Biochemist: The target is a PadR family transcriptional regulator from Pseudonocardiaceae: MEISQLLKGVLDLAVLAVLREQDGYGYDVLRRLRQAGLDEVGDASVYGTLRRLYKAGLLTSYVVPSEEGPHRKYYSMNELGRQRLAEAGRTWHSFAKTMDDLLGEAA

The starting antibody Fv, with each chain numbered sequentially, is: VH: EVQLVESGGGLVQPGGSLRLSCAASGFTYSDNEMHWVRQAPGKGLEWVASIEDATGFSYYADSVKGRFTISADTSKNTAYLQMNSLRAEDTAVYYCAREQLGDEVPDGMEYWGQGTLVTVSS VL: DIQMTQSPSSLSASVGDRVTITCRASQSNINSLAWYQQKPGKAPKLLIYSASILDSGVPSRFSGSRSGTDFTLTISSLQPEDFATYYCQQMGSGDETFGEGTKVEIK

Structure prediction before any mutation:
């Protein structure tokens, strides 16, 4: 099973977890996901996920103006986003424990 | 050059159906959200529906939920609006609009077509 | 469901006048607001996004600002080509909502 198939079910959770650490713009979020080991995540998936979380009211955005450079859009997780992350995290830990028990440890 | 071209408008009786198309060309940036916005004669702008290209999620105004379906065919760079159970109050010019998604692009419908007229009349 | 109350519904002004148009949101959780100009028989044109950022090619006489739930479009010195209808649009509550429009007529 490719890790990209596993990721389809959890990309929202991964993006929220990255934003918990620090606000970020889309490419920054992509970099941080890849640094965490999710190397197969594409930019289209990240921008679409950010847009969806934003439209669901879990993120806010702000633009950092620049006198000489492009304006850049940052995302920040709001209180509803933090609640969603906590809930989804608990569900994930329960699921992961169940799967670890079913698959057994390296034996 | 970038371009959005709507088609499929026309005269239809109440209860009828139409499918609108919005063909996009010249865009080099694939991350986008497509929108349908309508304007009844002499009235203001009304958002109808949106679709996120990368995720396929769609959103609808309450006035059209259950009757209209937005969709996209990425291979053809075309968005569609399937309109069923049409009513007189759906009579409007229908615009498609495109919002680019990215770090350094506007939050807004930067690109618009010229509109296609839908008339619902018995 | 966020409602945008736009005022005035119409106004008449002379070339050179300062014009102010307001949109008031029914809730404070607006993530983003855009302003559009529409001339008769034409599609709308994006003027301002993120409440205050001018789109490329928009004259500097246009400006936008936010104070709480009040959003303002200002034309500092009205020109003949500025007669049009102006719309605000909110984004970030799961729906997208336009204001009812303000028709600006040149005397």

Structural biologist: Every structure and effect here comes from computational prediction, and none from measurement.

Biochemist: Imagine a mutant with VH F57→Y, VH D107→G and VL I53→Y. The original residues respectively touch target R52, form a salt bridge with K73 and contact H71. How does its affinity compare?

Structural biologist: Predicted affinity is lower than for the starting design, our baseline. VH Y57 keeps target R52 and VL Y53 shifts to target V63, but the glycine only grazes target K73. Losing that salt bridge is a plausible cost.

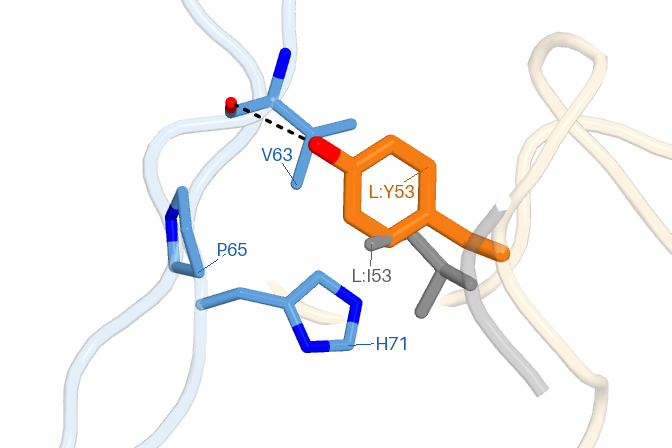
VL I53→Y near target V63, P65 and H71, with the old side chain gray, the new one orange and target residues blue. Throughout, dashed lines are the polar contacts of just the one model drawn; some don't hold up in repeat predictions, and the text doesn't count them.

Biochemist: Should I worry about VH E52→P, F57→Y and D103→N? The first two contact target R51 and R52. The aspartate hydrogen-bonds to target Y47 and the backbone of G26, Y27 and K73.

Structural biologist: Yes, binding is predicted to worsen greatly. The proline scarcely reaches target R51, and the asparagine keeps the bonds to target Y47 and K73 but loses those to G26 and Y27. Backbone amides at the start of that helix probably favor a negative charge.

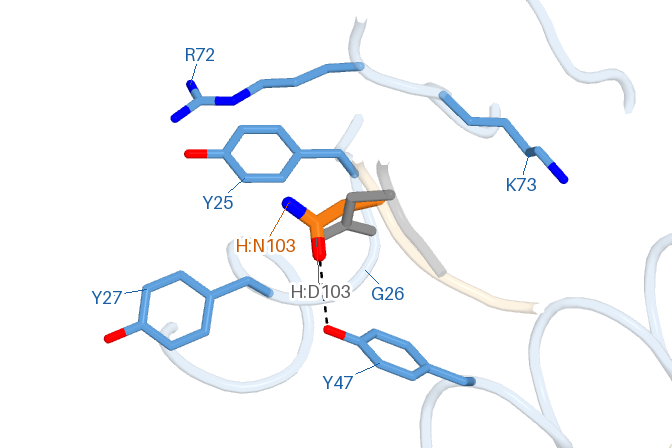
VH D103→N beside target G26, Y27, Y47 and K73.

Biochemist: Do VL N31→Q, Y49→R and S50→G make a better binder? VL N31 contacts target Y54 and T60 and hydrogen-bonds to the L59 backbone. The other two skim target H71 and V63.

Structural biologist: No, a much worse one in the prediction. No reliable pose emerges, so contacts cannot tell us which substitution is responsible.

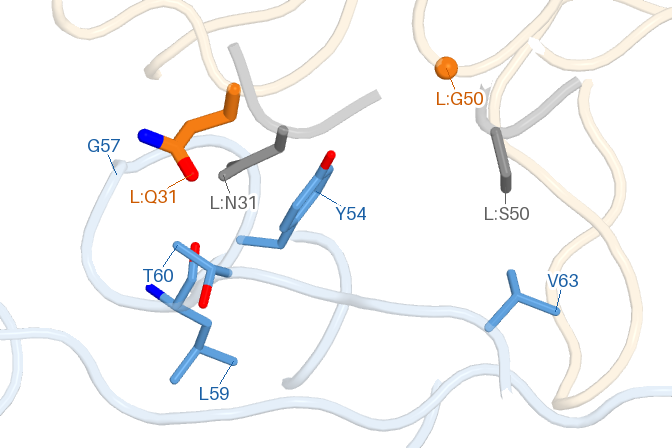
VL N31→Q and S50→G with target Y54, L59, T60 and V63.

Biochemist: Tell me whether VH E99→K with VL S93→R affects binding. The glutamate forms a salt bridge with target R51, and the serine brushes target K55.

Structural biologist: It seems to: modelled binding weakens sharply. The lysine puts a positive charge beside target R51, which suggests repulsion. The new arginine makes only glancing contacts, and VL G94 loses its backbone hydrogen bond to target K55.

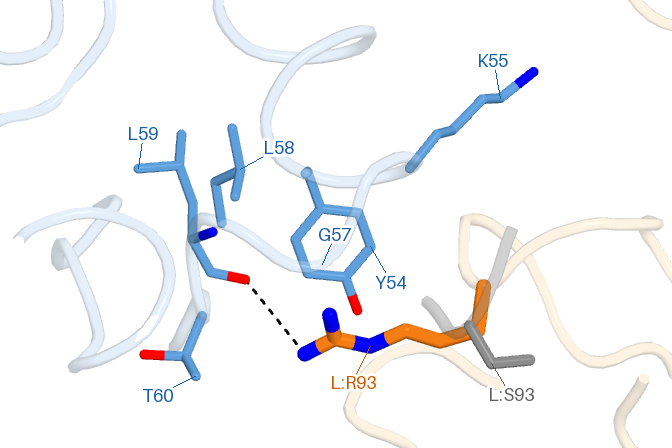
VL S93→R near target Y54, K55 and G57.

Biochemist: How would binding shift with VH D103→W and VL M91→Q? The aspartate holds the target's G26 and Y27 backbone, while the methionine lightly touches target R51 and Y54.

Structural biologist: It is expected to weaken severely. The pose is uncertain, but a bulky, neutral tryptophan is unlikely to replace the aspartate's hydrogen bonds.

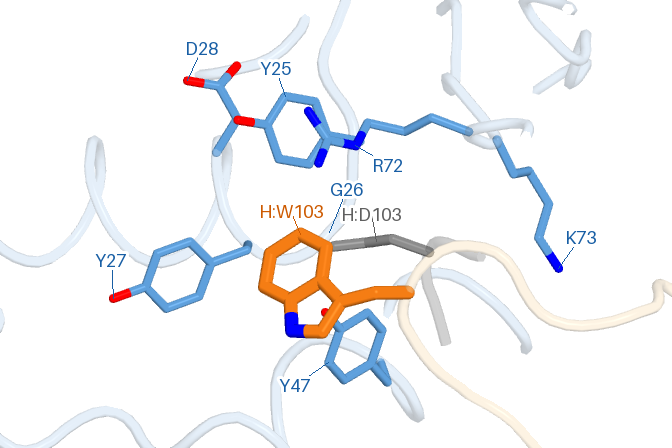
VH D103→W laid onto the baseline pose, near target G26, Y27 and Y47.

Biochemist: Does binding get worse or better with VH Y59→L and D107→L? The tyrosine rests against target K55, and the aspartate pairs with target K73.

Structural biologist: Worse, by the prediction. VH L59 still meets target K55, and VH L107 lies against target Y54 and K73 without a salt bridge. Nonpolar contact may be a poor exchange for that charge pair, though the lost aromatic ring could also matter.

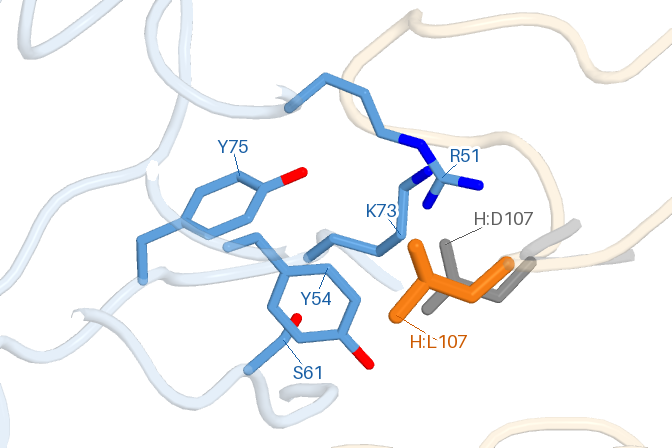
VH D107→L with target Y54 and K73.

Biochemist: Picture the baseline with VH D31→K, G102→A and D103→K. VH D31 touches target A44, the glycine grazes target Y47 and K73, and VH D103 caps the target helix at G26. How does affinity compare?

Structural biologist: Computed affinity is far lower, with no dependable pose. Turning two acids into lysines probably suits this positively charged surface badly, besides removing the helix cap.

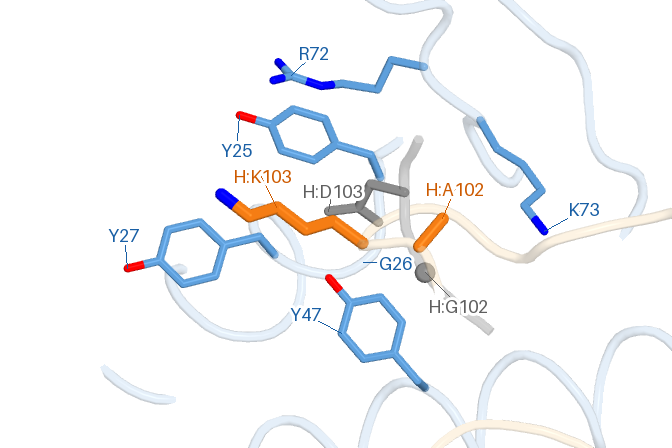
VH D103→K and G102→A laid onto the baseline pose, near target G26, Y27, Y47 and K73.

Biochemist: Might VH D103→Y, VH V105→W and VL G94→Q harm binding? Besides the aspartate's hydrogen bonds, the valine skims target K73 and the glycine bonds backbone to backbone with target K55.

Structural biologist: Yes, a large loss is predicted. The binder cannot be placed with confidence. Three larger side chains may crowd the interface, and the aspartate is missing again.

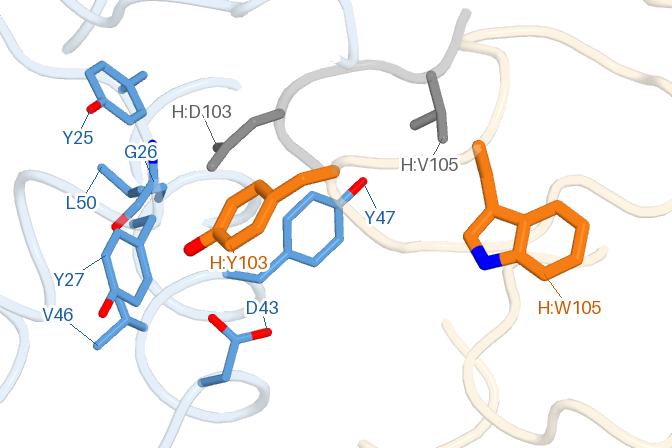
VH D103→Y and V105→W with target Y25, G26, Y27 and Y47.

Biochemist: Is the binder better with VH L101→I, VH D103→P and VL M91→V? The leucine leans on target R51, the aspartate bonds to target G26 and Y27, and the methionine brushes target R51 and Y54.

Structural biologist: No, it is predicted to be far worse, and its contacts cannot be read reliably. Proline lacks the carboxylate and may also distort the CDR-H3 loop.

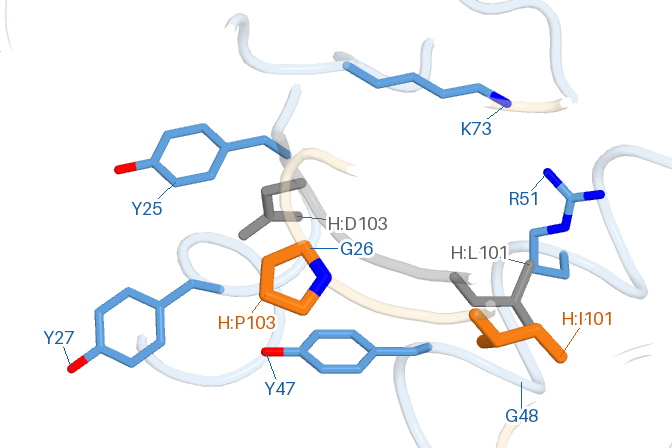
VH D103→P and L101→I near target G26, Y27, Y47 and R51.

Biochemist: Tell me whether VH D31→L with E52→D changes binding. The original residues contact target A44 and R51, respectively.

Structural biologist: It seems to: predicted binding improves, and this mutant becomes the baseline. The leucine spreads across target D43, A44 and Y47, while the shorter VH D52 leaves target R51 and just reaches G48. Broader packing and removing an acid near target D43 may explain the gain, but neither substitution is tested alone.

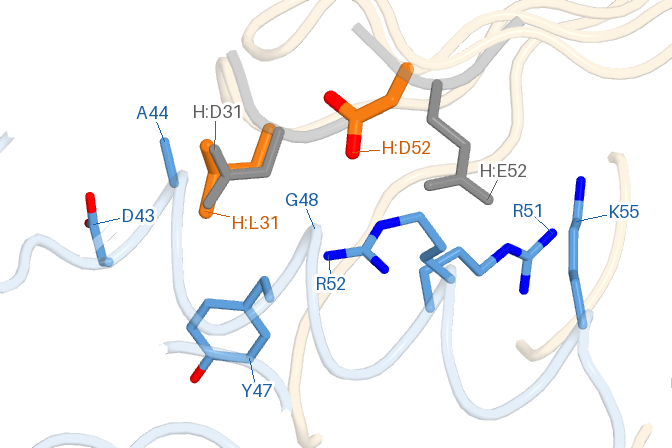
VH D31→L and E52→D with target D43, A44, Y47, G48 and R51.

Biochemist: How would binding shift if that baseline took on VH F57→Y, VH E99→F and VL S32→D? At present these positions touch target R52, pair with R51 and graze Y54, respectively.

Structural biologist: It is predicted to strengthen, so all three join the baseline. VH Y57 keeps target R52, VH F99 lies against target R51, and VL D32 contacts target Y54 and forms a salt bridge with target K73. That bridge and an aromatic face against arginine may outweigh the losses, which include the salt bridges from VH E99 to target R51 and VH E33 to target K55.

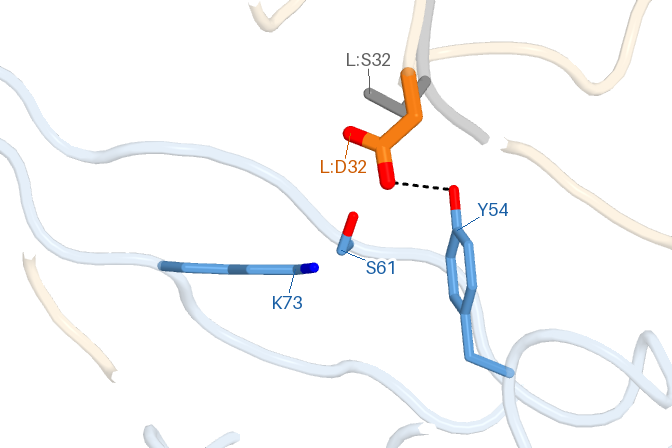
VL S32→D beside target Y54, S61 and K73.

Biochemist: Is binding worse or better with VH Y59→I, VL D32→Y and VL S93→T? The old tyrosine contacts target K55, the aspartate pairs with target K73, and the serine skims target Y54, K55 and G57.

Structural biologist: Most likely worse, as modelled. The isoleucine retains target K55 and the threonine stays peripheral. VL Y32 touches target K73 and hydrogen-bonds to target Y54 and Y75, but these contacts may not repay the lost salt bridge.

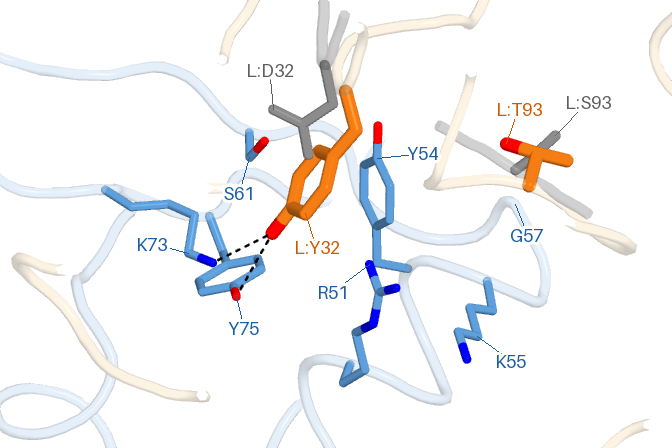
VL D32→Y and S93→T with target Y54, K55, K73 and Y75.

Biochemist: Suppose the only differences are VH T55→D, VH D107→P and VL S93→R. The threonine brushes target A44, the aspartate pairs with target K73, and the serine sits loosely by target K55. How does affinity compare?

Structural biologist: Expected affinity is lower than the baseline's. VH D55 gains a salt bridge to target R52, and VH E33 replaces VL E96 in pairing with target K55. The arginine makes little contact, and the proline touches target K73 without balancing its charge. That loss fits the other VH D107 mutants.

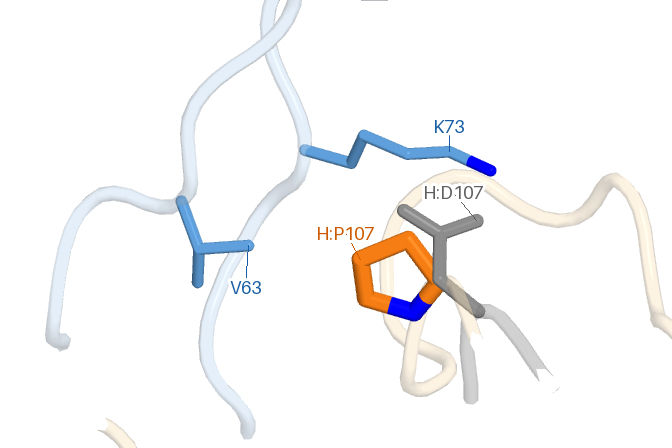
VH D107→P near target V63 and K73.

Biochemist: Should I be concerned about VL I53→Y, G92→L and S93→R? The isoleucine contacts target V63 and H71, and the other two graze target Y54 and K55.

Structural biologist: Yes, predicted binding falls steeply. Yet the tyrosine keeps both partners, the leucine meets target Y54, and the arginine touches target G57 and gains a backbone bond to K55. VH L31 loses target D43, but the contacts do not explain so large a drop.

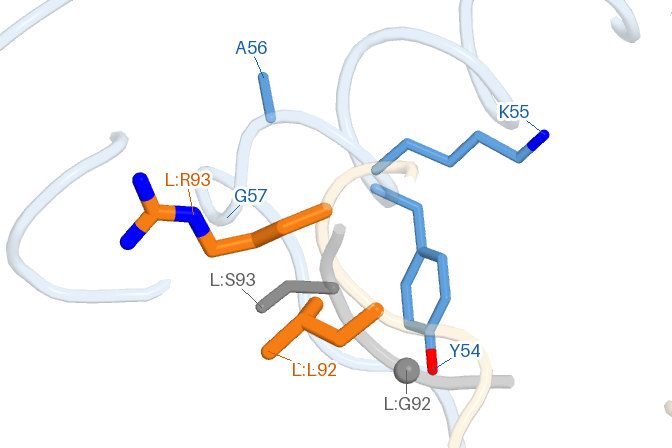
VL S93→R and G92→L with target Y54, K55 and G57.

Biochemist: Do VH E33→R, Y57→F and L101→F improve the binder? The glutamate forms a salt bridge with target R51, which the leucine also touches, and the tyrosine lies against target R52.

Structural biologist: No, they give a far worse predicted binder with no trustworthy pose. The arginine would plausibly repel target R51, echoing VH E99→K.

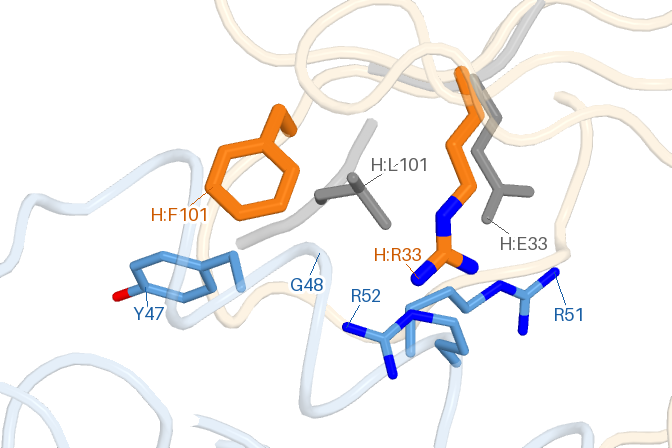
VH L101→F and E33→R laid onto the baseline pose, near target Y47, R51 and R52.

Biochemist: Tell me whether VH L31→Y, VH D52→L and VL S93→D affect binding. The old leucine covers target D43, A44 and Y47, the aspartate grazes target G48, and the serine skims target Y54, K55 and G57.

Structural biologist: They seem to: computed binding weakens. VH Y31 keeps the same partners, VH L52 reaches target R51, and VL D93 makes little contact. Elsewhere, VH E33 regains its salt bridge to target K55, but VL D32 loses its own to target K73, which may cost more.

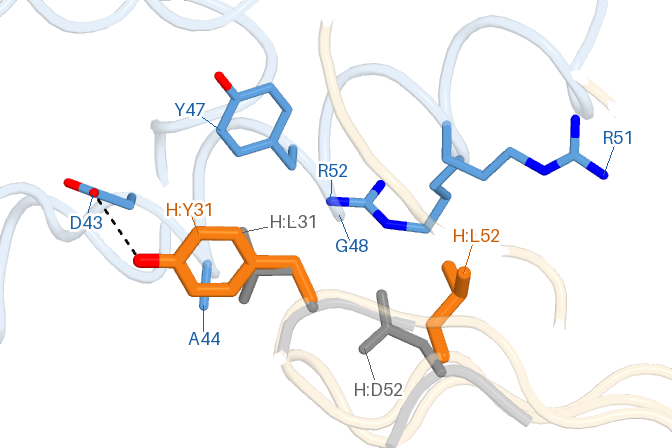
VH L31→Y and D52→L with target D43, A44, Y47 and R51.

Biochemist: Which design comes out best overall?

Structural biologist: The one carrying VH D31→L, E52→D, F57→Y and E99→F with VL S32→D. It has a confidently modelled interface and is predicted to bind far better than the start: VH: EVQLVESGGGLVQPGGSLRLSCAASGFTYSLNEMHWVRQAPGKGLEWVASIDDATGYSYYADSVKGRFTISADTSKNTAYLQMNSLRAEDTAVYYCARFQLGDEVPDGMEYWGQGTLVTVSS VL: DIQMTQSPSSLSASVGDRVTITCRASQSNINDLAWYQQKPGKAPKLLIYSASILDSGVPSRFSGSRSGTDFTLTISSLQPEDFATYYCQQMGSGDETFGEGTKVEIK

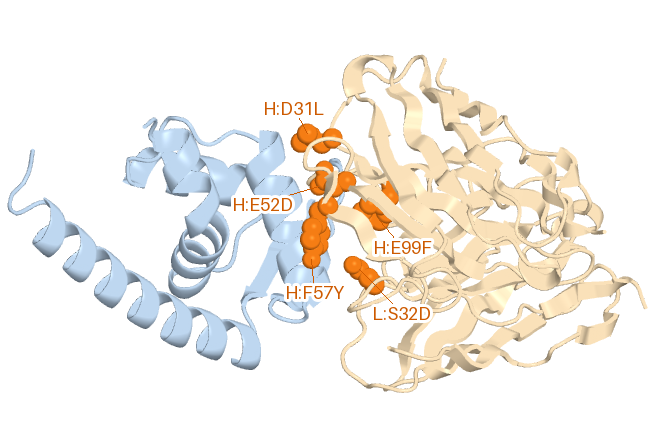
The final complex, with the target pale blue, the binder pale orange and side chains that differ from the start as orange spheres.

Biochemist: What does this target want from a binder?

Structural biologist: The predictions favor well-placed acids with packing around them, although substitutions always come in groups, so individual roles are inferred. VH D103 appears central, holding the target's G26 and Y27 backbone; every mutant replacing it fares far worse, even with asparagine. Target K73 favors aspartates at VH 107 and VL 32. VH E33 and VL E96 pair with target R51, VL E96 also with target K55, and VH E104 with target R72.

For packing, the predictions favor VH L31 against target A44 and Y47, VH F99 and L101 against target R51, and aromatic rings at VH 57 and 59 against target R52 and K55. They argue against positive charges near target R51, trading the salt bridges to target K73 for neutral contacts, and adding bulk at VL 92 to 94.